A binder for this site on the host attachment protein from Noviherbaspirillum has to satisfy several kinds of chemistry at once. The surface spans strands, a helix and loops, and it places greasy side chains beside acids, arginines and backbone groups that need partners if their water is displaced. None of the binders described here has been made or tested, so every structure and binding effect is a prediction.

Target sequence: MNATWIVSANASRARFFSQSNLTEPLEEINDMVNEGSRLRMVESTESDKRGPTAGTKSMHNTGGAVPNKLYEPPTTPDVREAELFARDIASYLLENQRDGRFDKLSVVAAPQFLGMLRKVLDPQVQSAIDVEIDKDYTQYNPGQLRDQIQTYKGKS

Starting design, an 89-residue minibinder: SELQQELFNLFLQYYPGGRLMFKRYQELRRNKASLSPMERRQYRGLKRLFKQLRKFVENGGELEEPDESDSEEDDELIEEFMERQLRQQ

A model of the two together, with the target as the first chain:
Amino acid sequence: MNATWIVSANASRARFFSQSNLTEPLEEINDMVNEGSRLRMVESTESDKRGPTAGTKSMHNTGGAVPNKLYEPPTTPDVREAELFARDIASYLLENQRDGRFDKLSVVAAPQFLGMLRKVLDPQVQSAIDVEIDKDYTQYNPGQLRDQIQTYKGKS
Amino acid sequence: SELQQELFNLFLQYYPGGRLMFKRYQELRRNKASLSPMERRQYRGLKRLFKQLRKFVENGGELEEPDESDSEEDDELIEEFMERQLRQQ
């Protein structure tokens, strides 16, 4: 088996990809959402914000055209929920490794969550880790994710 | 409506791979009686997300905390909603 799996994760979501070789696109094969997480929406107008009043509630006080900031981001999972999620990811990886589904693993995870994941990964799974990136790339499409992994490898 | 489609497309932008997420949800739902504890948590996580998404889109862009219910009616509403939105892609 020559398959490489990639896990891209934070405390709220884990995305799993398979890649046959370095020139092939990543194929998304699984997706997990932490039971303790909430839907999060990025405000689409943040890049269009202007001036000191952007992104504030001061619009009704100033009468100006202030970018709308009607929602706060949802809360993230607490530490216990994140630790349980890390254990679920670790179990899923070990089960599939034992089933021969991959022989190399790339782990891409938000810095604090990567630390949690390392603590619970079986040593056999850890020995298969080819690449570790301490970044939250869960918002990237497969092409962007592949490009970031390739860039990381080129720096080493 | 146009607004609902725009809000759904915003979700797909924020949650890339949303079609796979929905397929995973459907698979877990079909096997609901036999899920392992890990799979049950995965199912509840996806269900909570899709319940919030449905309300977000139907409420014109406001997020609400989902209730903790786990009814078949919720599952049916999620599936009707998701299939309708994805068909319009």

At the start, the binder's helix 1 and the following loop reach target Leu39, Arg13 and Gln139, while helix 2 lies against the target strand from Glu28 to Asp31. Helix 3 runs from target Asp88 and Tyr92, past Met32 and Val33, to the loop carrying Glu35 and Leu39. A later binder loop meets target Arg38, Leu39 and Met41. Each trial alters the current lead, meaning the best design so far, and is compared with it. Changes always refer to binder residues.

Trial 1 combines Arg41Ala and Gly45Phe in helix 3, and computed binding goes down sharply. In the current lead, Arg41 forms a salt bridge with target Asp88 and rests on Leu84, while binder Gly45 skims target Val33, Asn34 and Glu35. The variant cannot be placed reliably. Losing the charge pair or crowding that stretch with a ring could each be responsible.

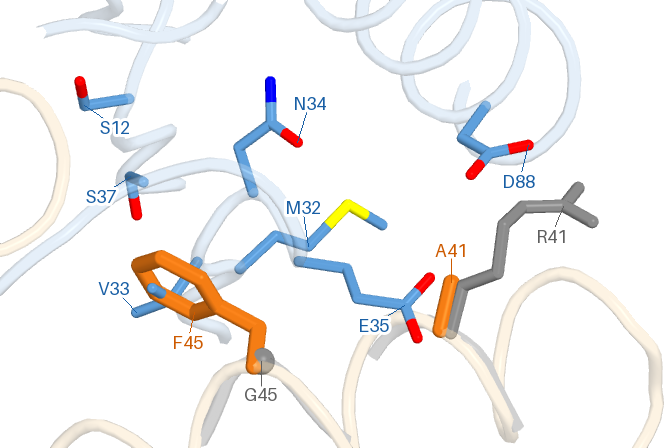
Arg41Ala and Gly45Phe laid onto the earlier pose near target Val33, Glu35 and Asp88, with old side chains gray, new ones orange and target residues blue. In every panel, a dashed line is a polar contact in that particular model; only those that persist from model to model count as bonds in the text.

Trial 2, Gly45Gln with Glu65Asp in the later loop, comes out far behind in the prediction. Gln45 adds packing and a hydrogen bond to the backbone of target Glu35, but binder Arg44 loses its salt bridge to that residue. The shorter Asp65 also gives up the bridge to target Arg38. The added contacts may be a poor trade for those charge pairs.

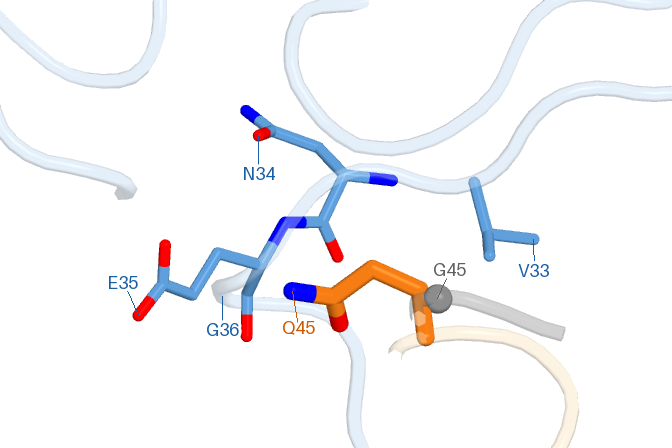
Gly45Gln beside target Val33, Asn34 and Glu35.

In trial 3, Met21Phe in helix 2 badly underperforms in silico. Met21 lies against target Asp31, and the variant has no dependable pose. Methionine can bend to fit a surface, so a plausible reading is that a broad, rigid ring cannot follow the same contour.

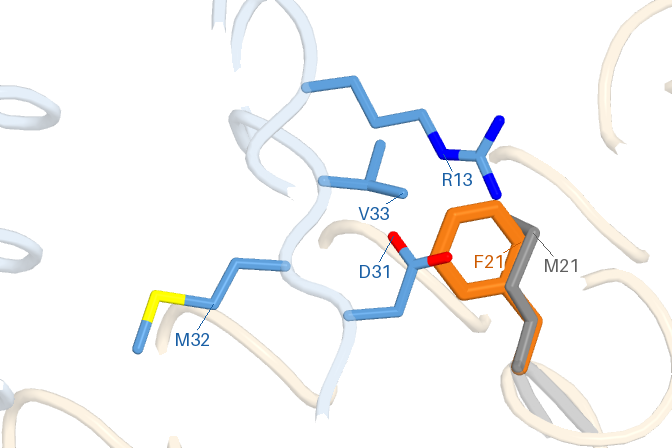
Met21Phe on the earlier pose, with target Arg13, Asp31 and Val33.

Trial 4 pairs Met21Leu with Gln52Ala in helix 3, and computed binding falls steeply. Leucine puts a branched side chain beside target Asp31, and alanine removes the amide of a residue that hydrogen-bonds to the backbone of target Leu39. With two changes and no trustworthy pose, the cost cannot be divided between them.

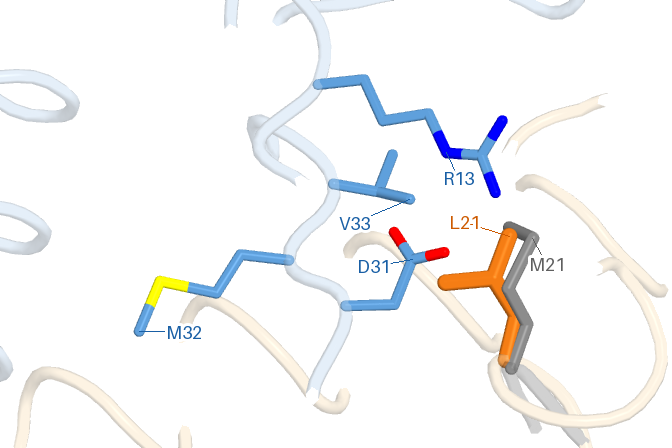
Met21Leu overlaid on the earlier pose near target Arg13 and Asp31.

With Gln42Ile in helix 3 and Leu63Met in the later loop, trial 5 lands far behind in the prediction. Gln42 normally sits on target Met32, and binder Leu63 on target Leu39 and Met41. The variant's placement is uncertain. Isoleucine branches close to the backbone and might fit poorly here, but its effect is not isolated.

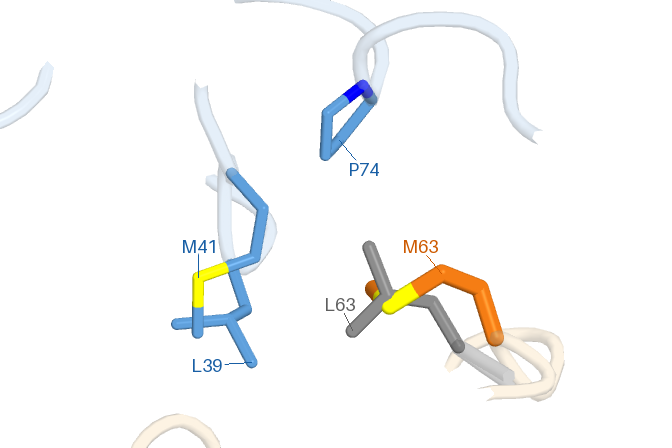
Leu63Met on the earlier pose, beside target Leu39, Met41 and Pro74.

Trial 6 makes Tyr14Lys in helix 1, and computed binding goes up. Tyr14 has a backbone hydrogen bond to target Gln139, whereas Lys14 leans on target Met41. Lysine can do this because a hydrocarbon stem carries its charge. Binder Leu10, Met21 and Leu53 also gain contact with target Met41, Arg13 and Leu39, respectively, although binder Met38 leaves target Tyr92. Closer seating on the hydrophobic loop may explain the gain. Lys14 is carried forward.

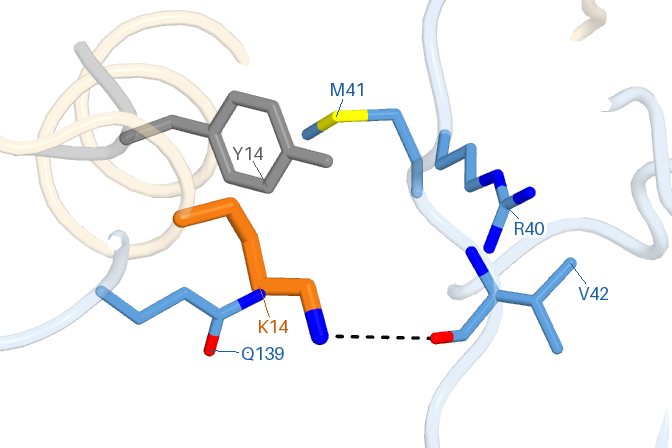
Tyr14Lys with target Arg40, Met41 and Gln139.

Trial 7 introduces Gln52Tyr and the loop change Glu62Asp, and it underperforms in silico by a wide margin. Gln52 hydrogen-bonds to the backbone of target Leu39, while binder Glu62 only grazes target Leu70. That makes the bulky tyrosine the likelier cause, though no credible pose is available to check.

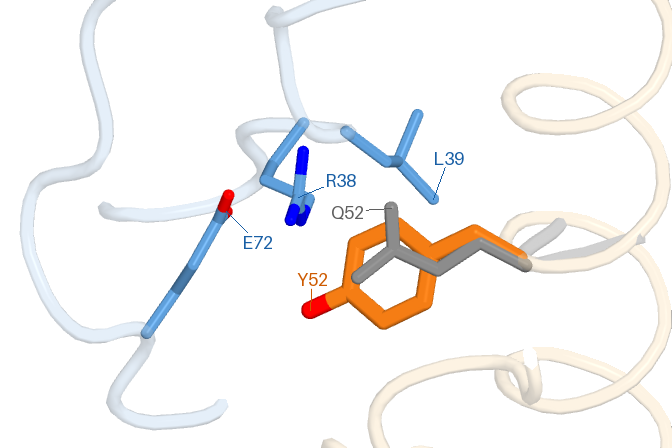
Gln52Tyr placed on the earlier pose near target Arg38, Leu39 and Glu72.

In trial 8, Pro16Tyr in the first loop and Leu46Val in helix 3 send computed binding far down. Tyr16 keeps the backbone hydrogen bond to target Arg13 and adds one to Arg15, but packs against target Asn141 and Pro142 instead of Gln139. The shorter Val46 scarcely reaches target Val33. The binder shifts, separating its Phe11 from target Leu39 and breaking hydrogen bonds to target Arg40 and Asn30. Local gains seem to come at the expense of the wider fit.

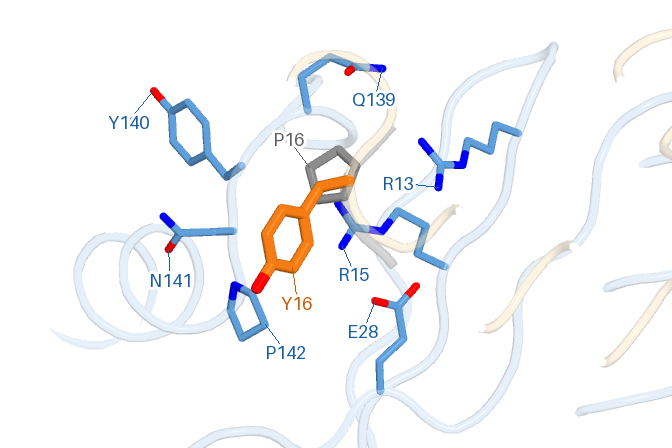
Pro16Tyr among target Arg13, Arg15, Gln139, Asn141 and Pro142.

Trial 9, Leu63Glu, outperforms the current lead in silico. Leu63 contacts target Leu39, Met41 and Glu72, whereas the glutamate merely brushes Leu39. Binder Phe11 now reaches target Met41, and binder Leu53 loses its packing against target Leu39. The contacts do not fully explain the gain, although a side chain that prefers water might leave Met41 more available to helix 1. Glu63 joins Lys14 in the current lead.

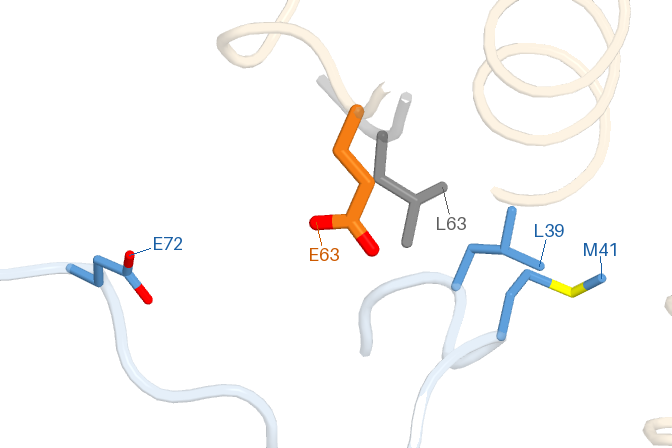
Leu63Glu with target Leu39, Met41 and Glu72.

Arg41Phe and Leu46Ala put trial 10 far behind in the prediction. The salt bridge to target Asp88 and the leucine's packing on target Val33 both disappear. The binder adopts a different pose, with its Phe41 among target Phe16, Met32, Phe85 and Tyr92. One well-surrounded ring evidently need not make a better interface.

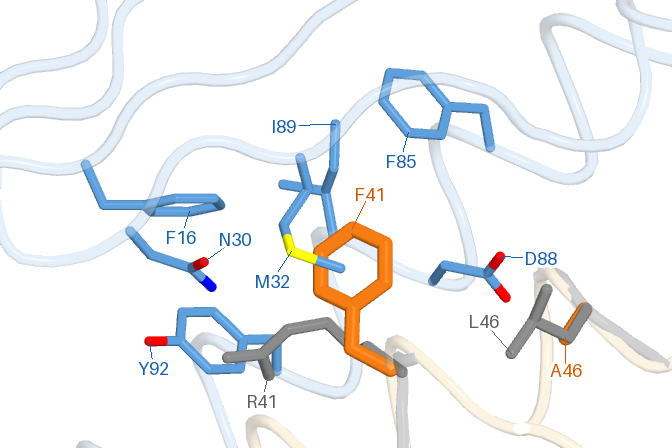
Arg41Phe and Leu46Ala, with the old binder laid onto the new pose near target Phe85, Asp88 and Tyr92.

Trial 11 brings Arg24Phe in helix 2 and Leu53Ile in helix 3, leaving computed binding about level. Phe24 trades a hydrogen bond to target Asn30 for packing along Ile29 to Asp31, and binder Ile53 settles on target Leu39. Binder Lys14 gains hydrogen bonds, while Leu10 and Phe11 lose some packing. These effects appear to cancel, and neither change is kept.

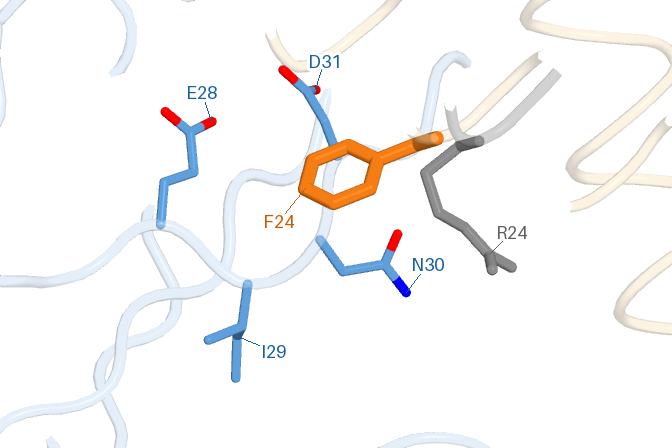
Arg24Phe beside target Ile29, Asn30 and Asp31.

Trial 12, Arg24Lys with Gln42Asn, comes out ahead in the prediction. Lys24 preserves the hydrogen bond to target Asn30. Binder Asn42 still touches target Met32 and now hydrogen-bonds to the backbone of Asp31 and Val33 on either side. Being one carbon shorter probably aligns its amide with the strand. Binder Arg41 and Leu53 also gain packing on target Glu35 and Leu39, respectively. Neither change can be credited alone, and both enter the current lead.

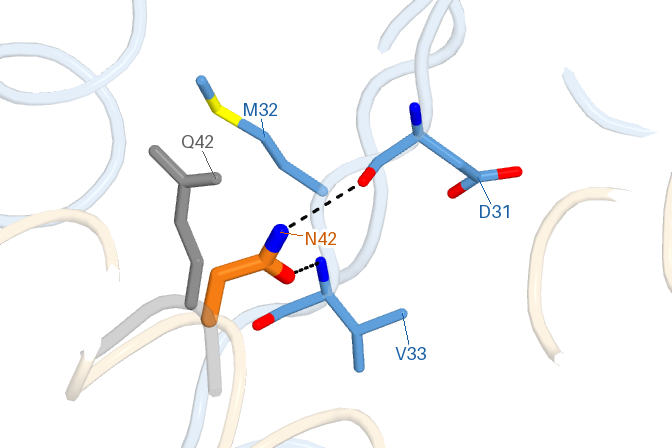
Gln42Asn against target Asp31, Met32 and Val33.

In trial 13, Met38Ala in helix 3 roughly ties with the current lead in silico. Alanine stays in touch with target Asp88 but not Tyr92, and binder Gln52 picks up target Arg38. The Tyr92 contact therefore looks dispensable, although Met38 is retained.

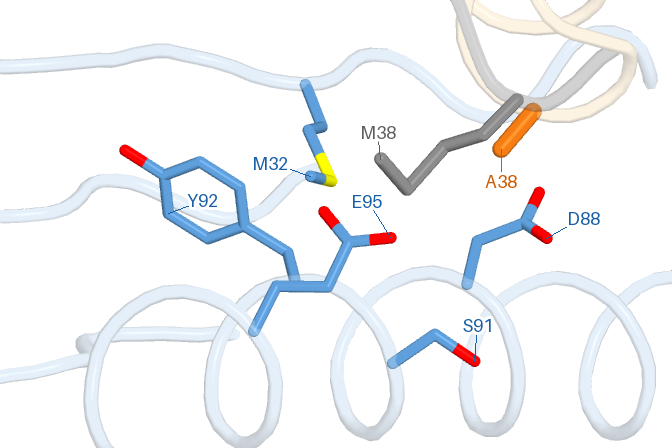
Met38Ala near target Asp88, Ser91 and Tyr92.

Trial 14 makes Arg44Pro in helix 3, and computed binding drops heavily. Arg44 lies against target Glu35 and forms a salt bridge with it, whereas the variant finds no convincing placement. Proline removes the charge and lacks the backbone NH that a helix uses, so the damage may involve both the contact and the helix itself.

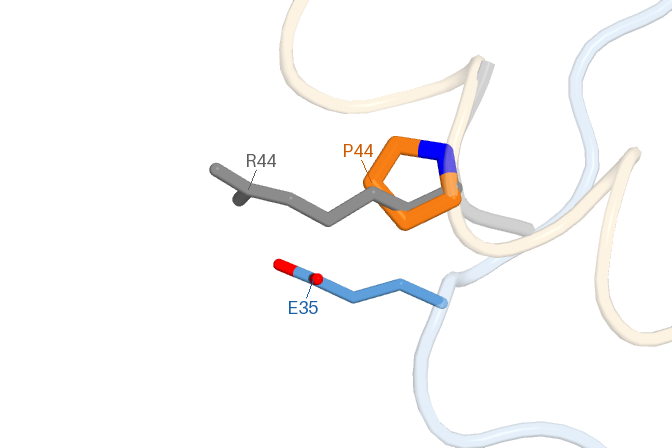
Arg44Pro overlaid on the earlier pose beside target Glu35.

Gln52Glu, in trial 15, leaves the prediction essentially unchanged. Glutamate is close to glutamine in shape, keeps the hydrogen bond to the backbone of target Leu39 and adds a salt bridge to target Arg38. The new attraction may only repay the cost of taking charged groups out of water. Gln52 stays.

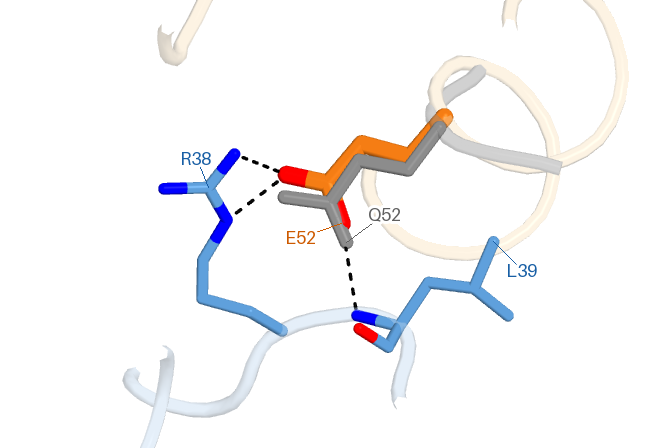
Gln52Glu with target Arg38 and Leu39.

Trial 16 places Gly61Ile in the later loop and underperforms in silico. Gly61 has no lasting target contact, and isoleucine only just reaches target Met41. Yet the pose shifts, and binder Phe11, Tyr15 and Phe56 lose interactions with target Met41, Arg40 and Leu39, respectively. Glycine may permit a loop shape that isoleucine resists.

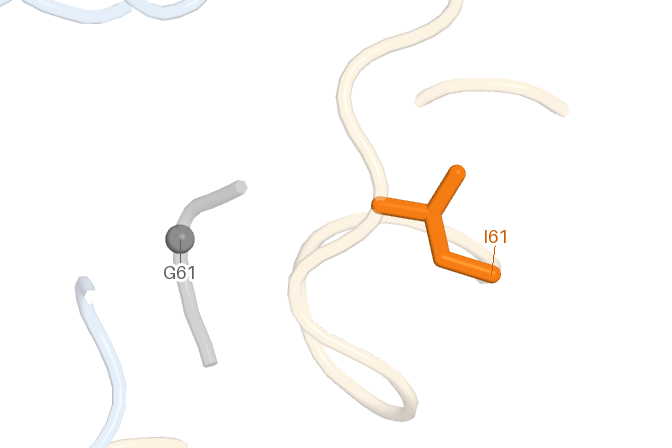
Gly61Ile, with the old binder laid onto the new pose and no target residue near enough to draw.

Trial 17 combines Lys24Leu and Leu46Ala, and computed binding goes down a long way. Neither new residue holds on to the target, so the hydrogen bond to target Asn30 and the packing on Val33 are lost. The binder moves, and its Leu10 and Phe11 come off the hydrophobic loop. Since trial 11 tolerates losing that hydrogen bond, suspicion leans toward the shortened position 46.

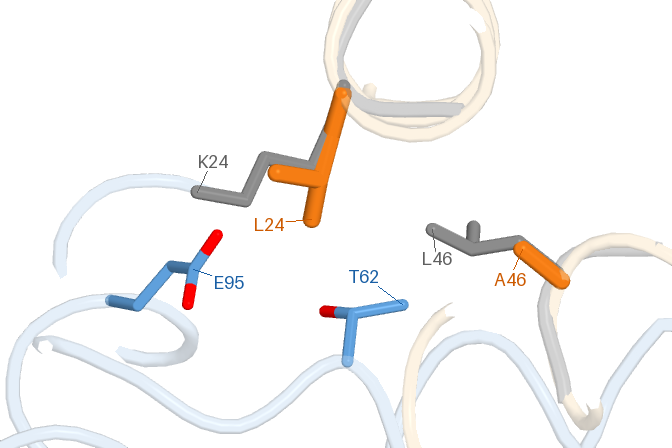
Lys24Leu and Leu46Ala, with the old binder laid onto the new pose and target Thr62 and Glu95 drawn.

Trial 18, Gly17Asn in the first loop, comes out behind in the prediction. Where glycine makes only glancing contact, asparagine hydrogen-bonds to target Glu28 and Asp31. However, binder Tyr15 and Pro16 lose their hydrogen bonds to target Arg40 and Arg13, and binder Leu20 leaves target Asn30. Making room for the side chain probably disturbs its neighbors, and the change is dropped.

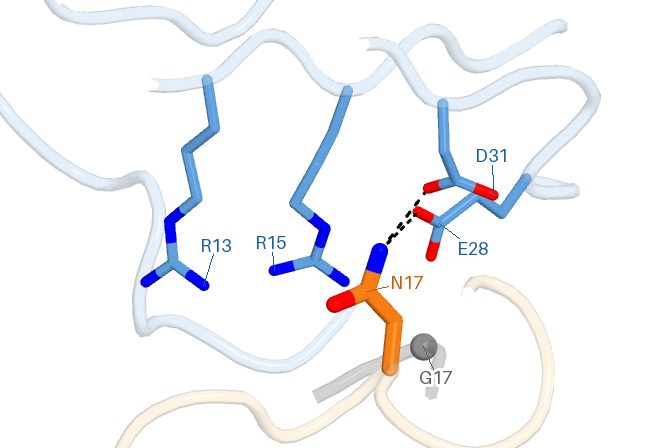
Gly17Asn among target Arg13, Arg15, Glu28 and Asp31.

The best design overall is the one from trial 12, which carries Tyr14Lys, Arg24Lys, Gln42Asn and Leu63Glu. It far outperforms the starting design in silico, and its interface is predicted with confidence.

Final sequence: SELQQELFNLFLQKYPGGRLMFKKYQELRRNKASLSPMERRNYRGLKRLFKQLRKFVENGGEEEEPDESDSEEDDELIEEFMERQLRQQ

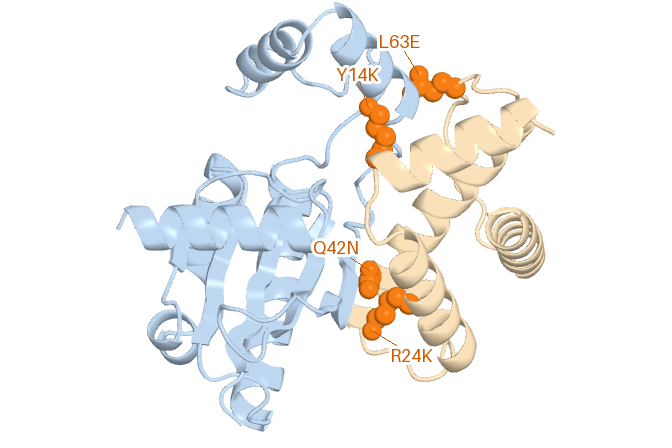
The whole final complex, with the target pale blue, the binder pale orange and side chains that differ from the start as orange spheres.

The predictions favor a binder that covers target Leu39 and Met41 with aliphatic and aromatic side chains, here Leu10, Phe11, Tyr15, Leu49, Leu53 and Phe56. At the rim of that patch, they prefer lysine to tyrosine at binder position 14 and glutamate to leucine at 63. Along the target strand, they favor flexible methionine at binder position 21, leucine at 46, and the combination of lysine at 24 with a short, backbone-binding amide at 42. Binder Arg41 and Arg44 match target Asp88 and Glu35, and either glutamine or glutamate at binder position 52 reaches the backbone of target Leu39. Binder position 38 tolerates a small side chain.

On the binder, the predictions argue against phenylalanine at 21, proline at 44 and the larger residues tried in place of Gly17 and Gly61. Enlarging Gly45, shrinking Leu46 and replacing Arg41 also look unfavorable, though that evidence comes only from paired changes. A new contact tends not to raise computed binding when it costs the interface those it already has.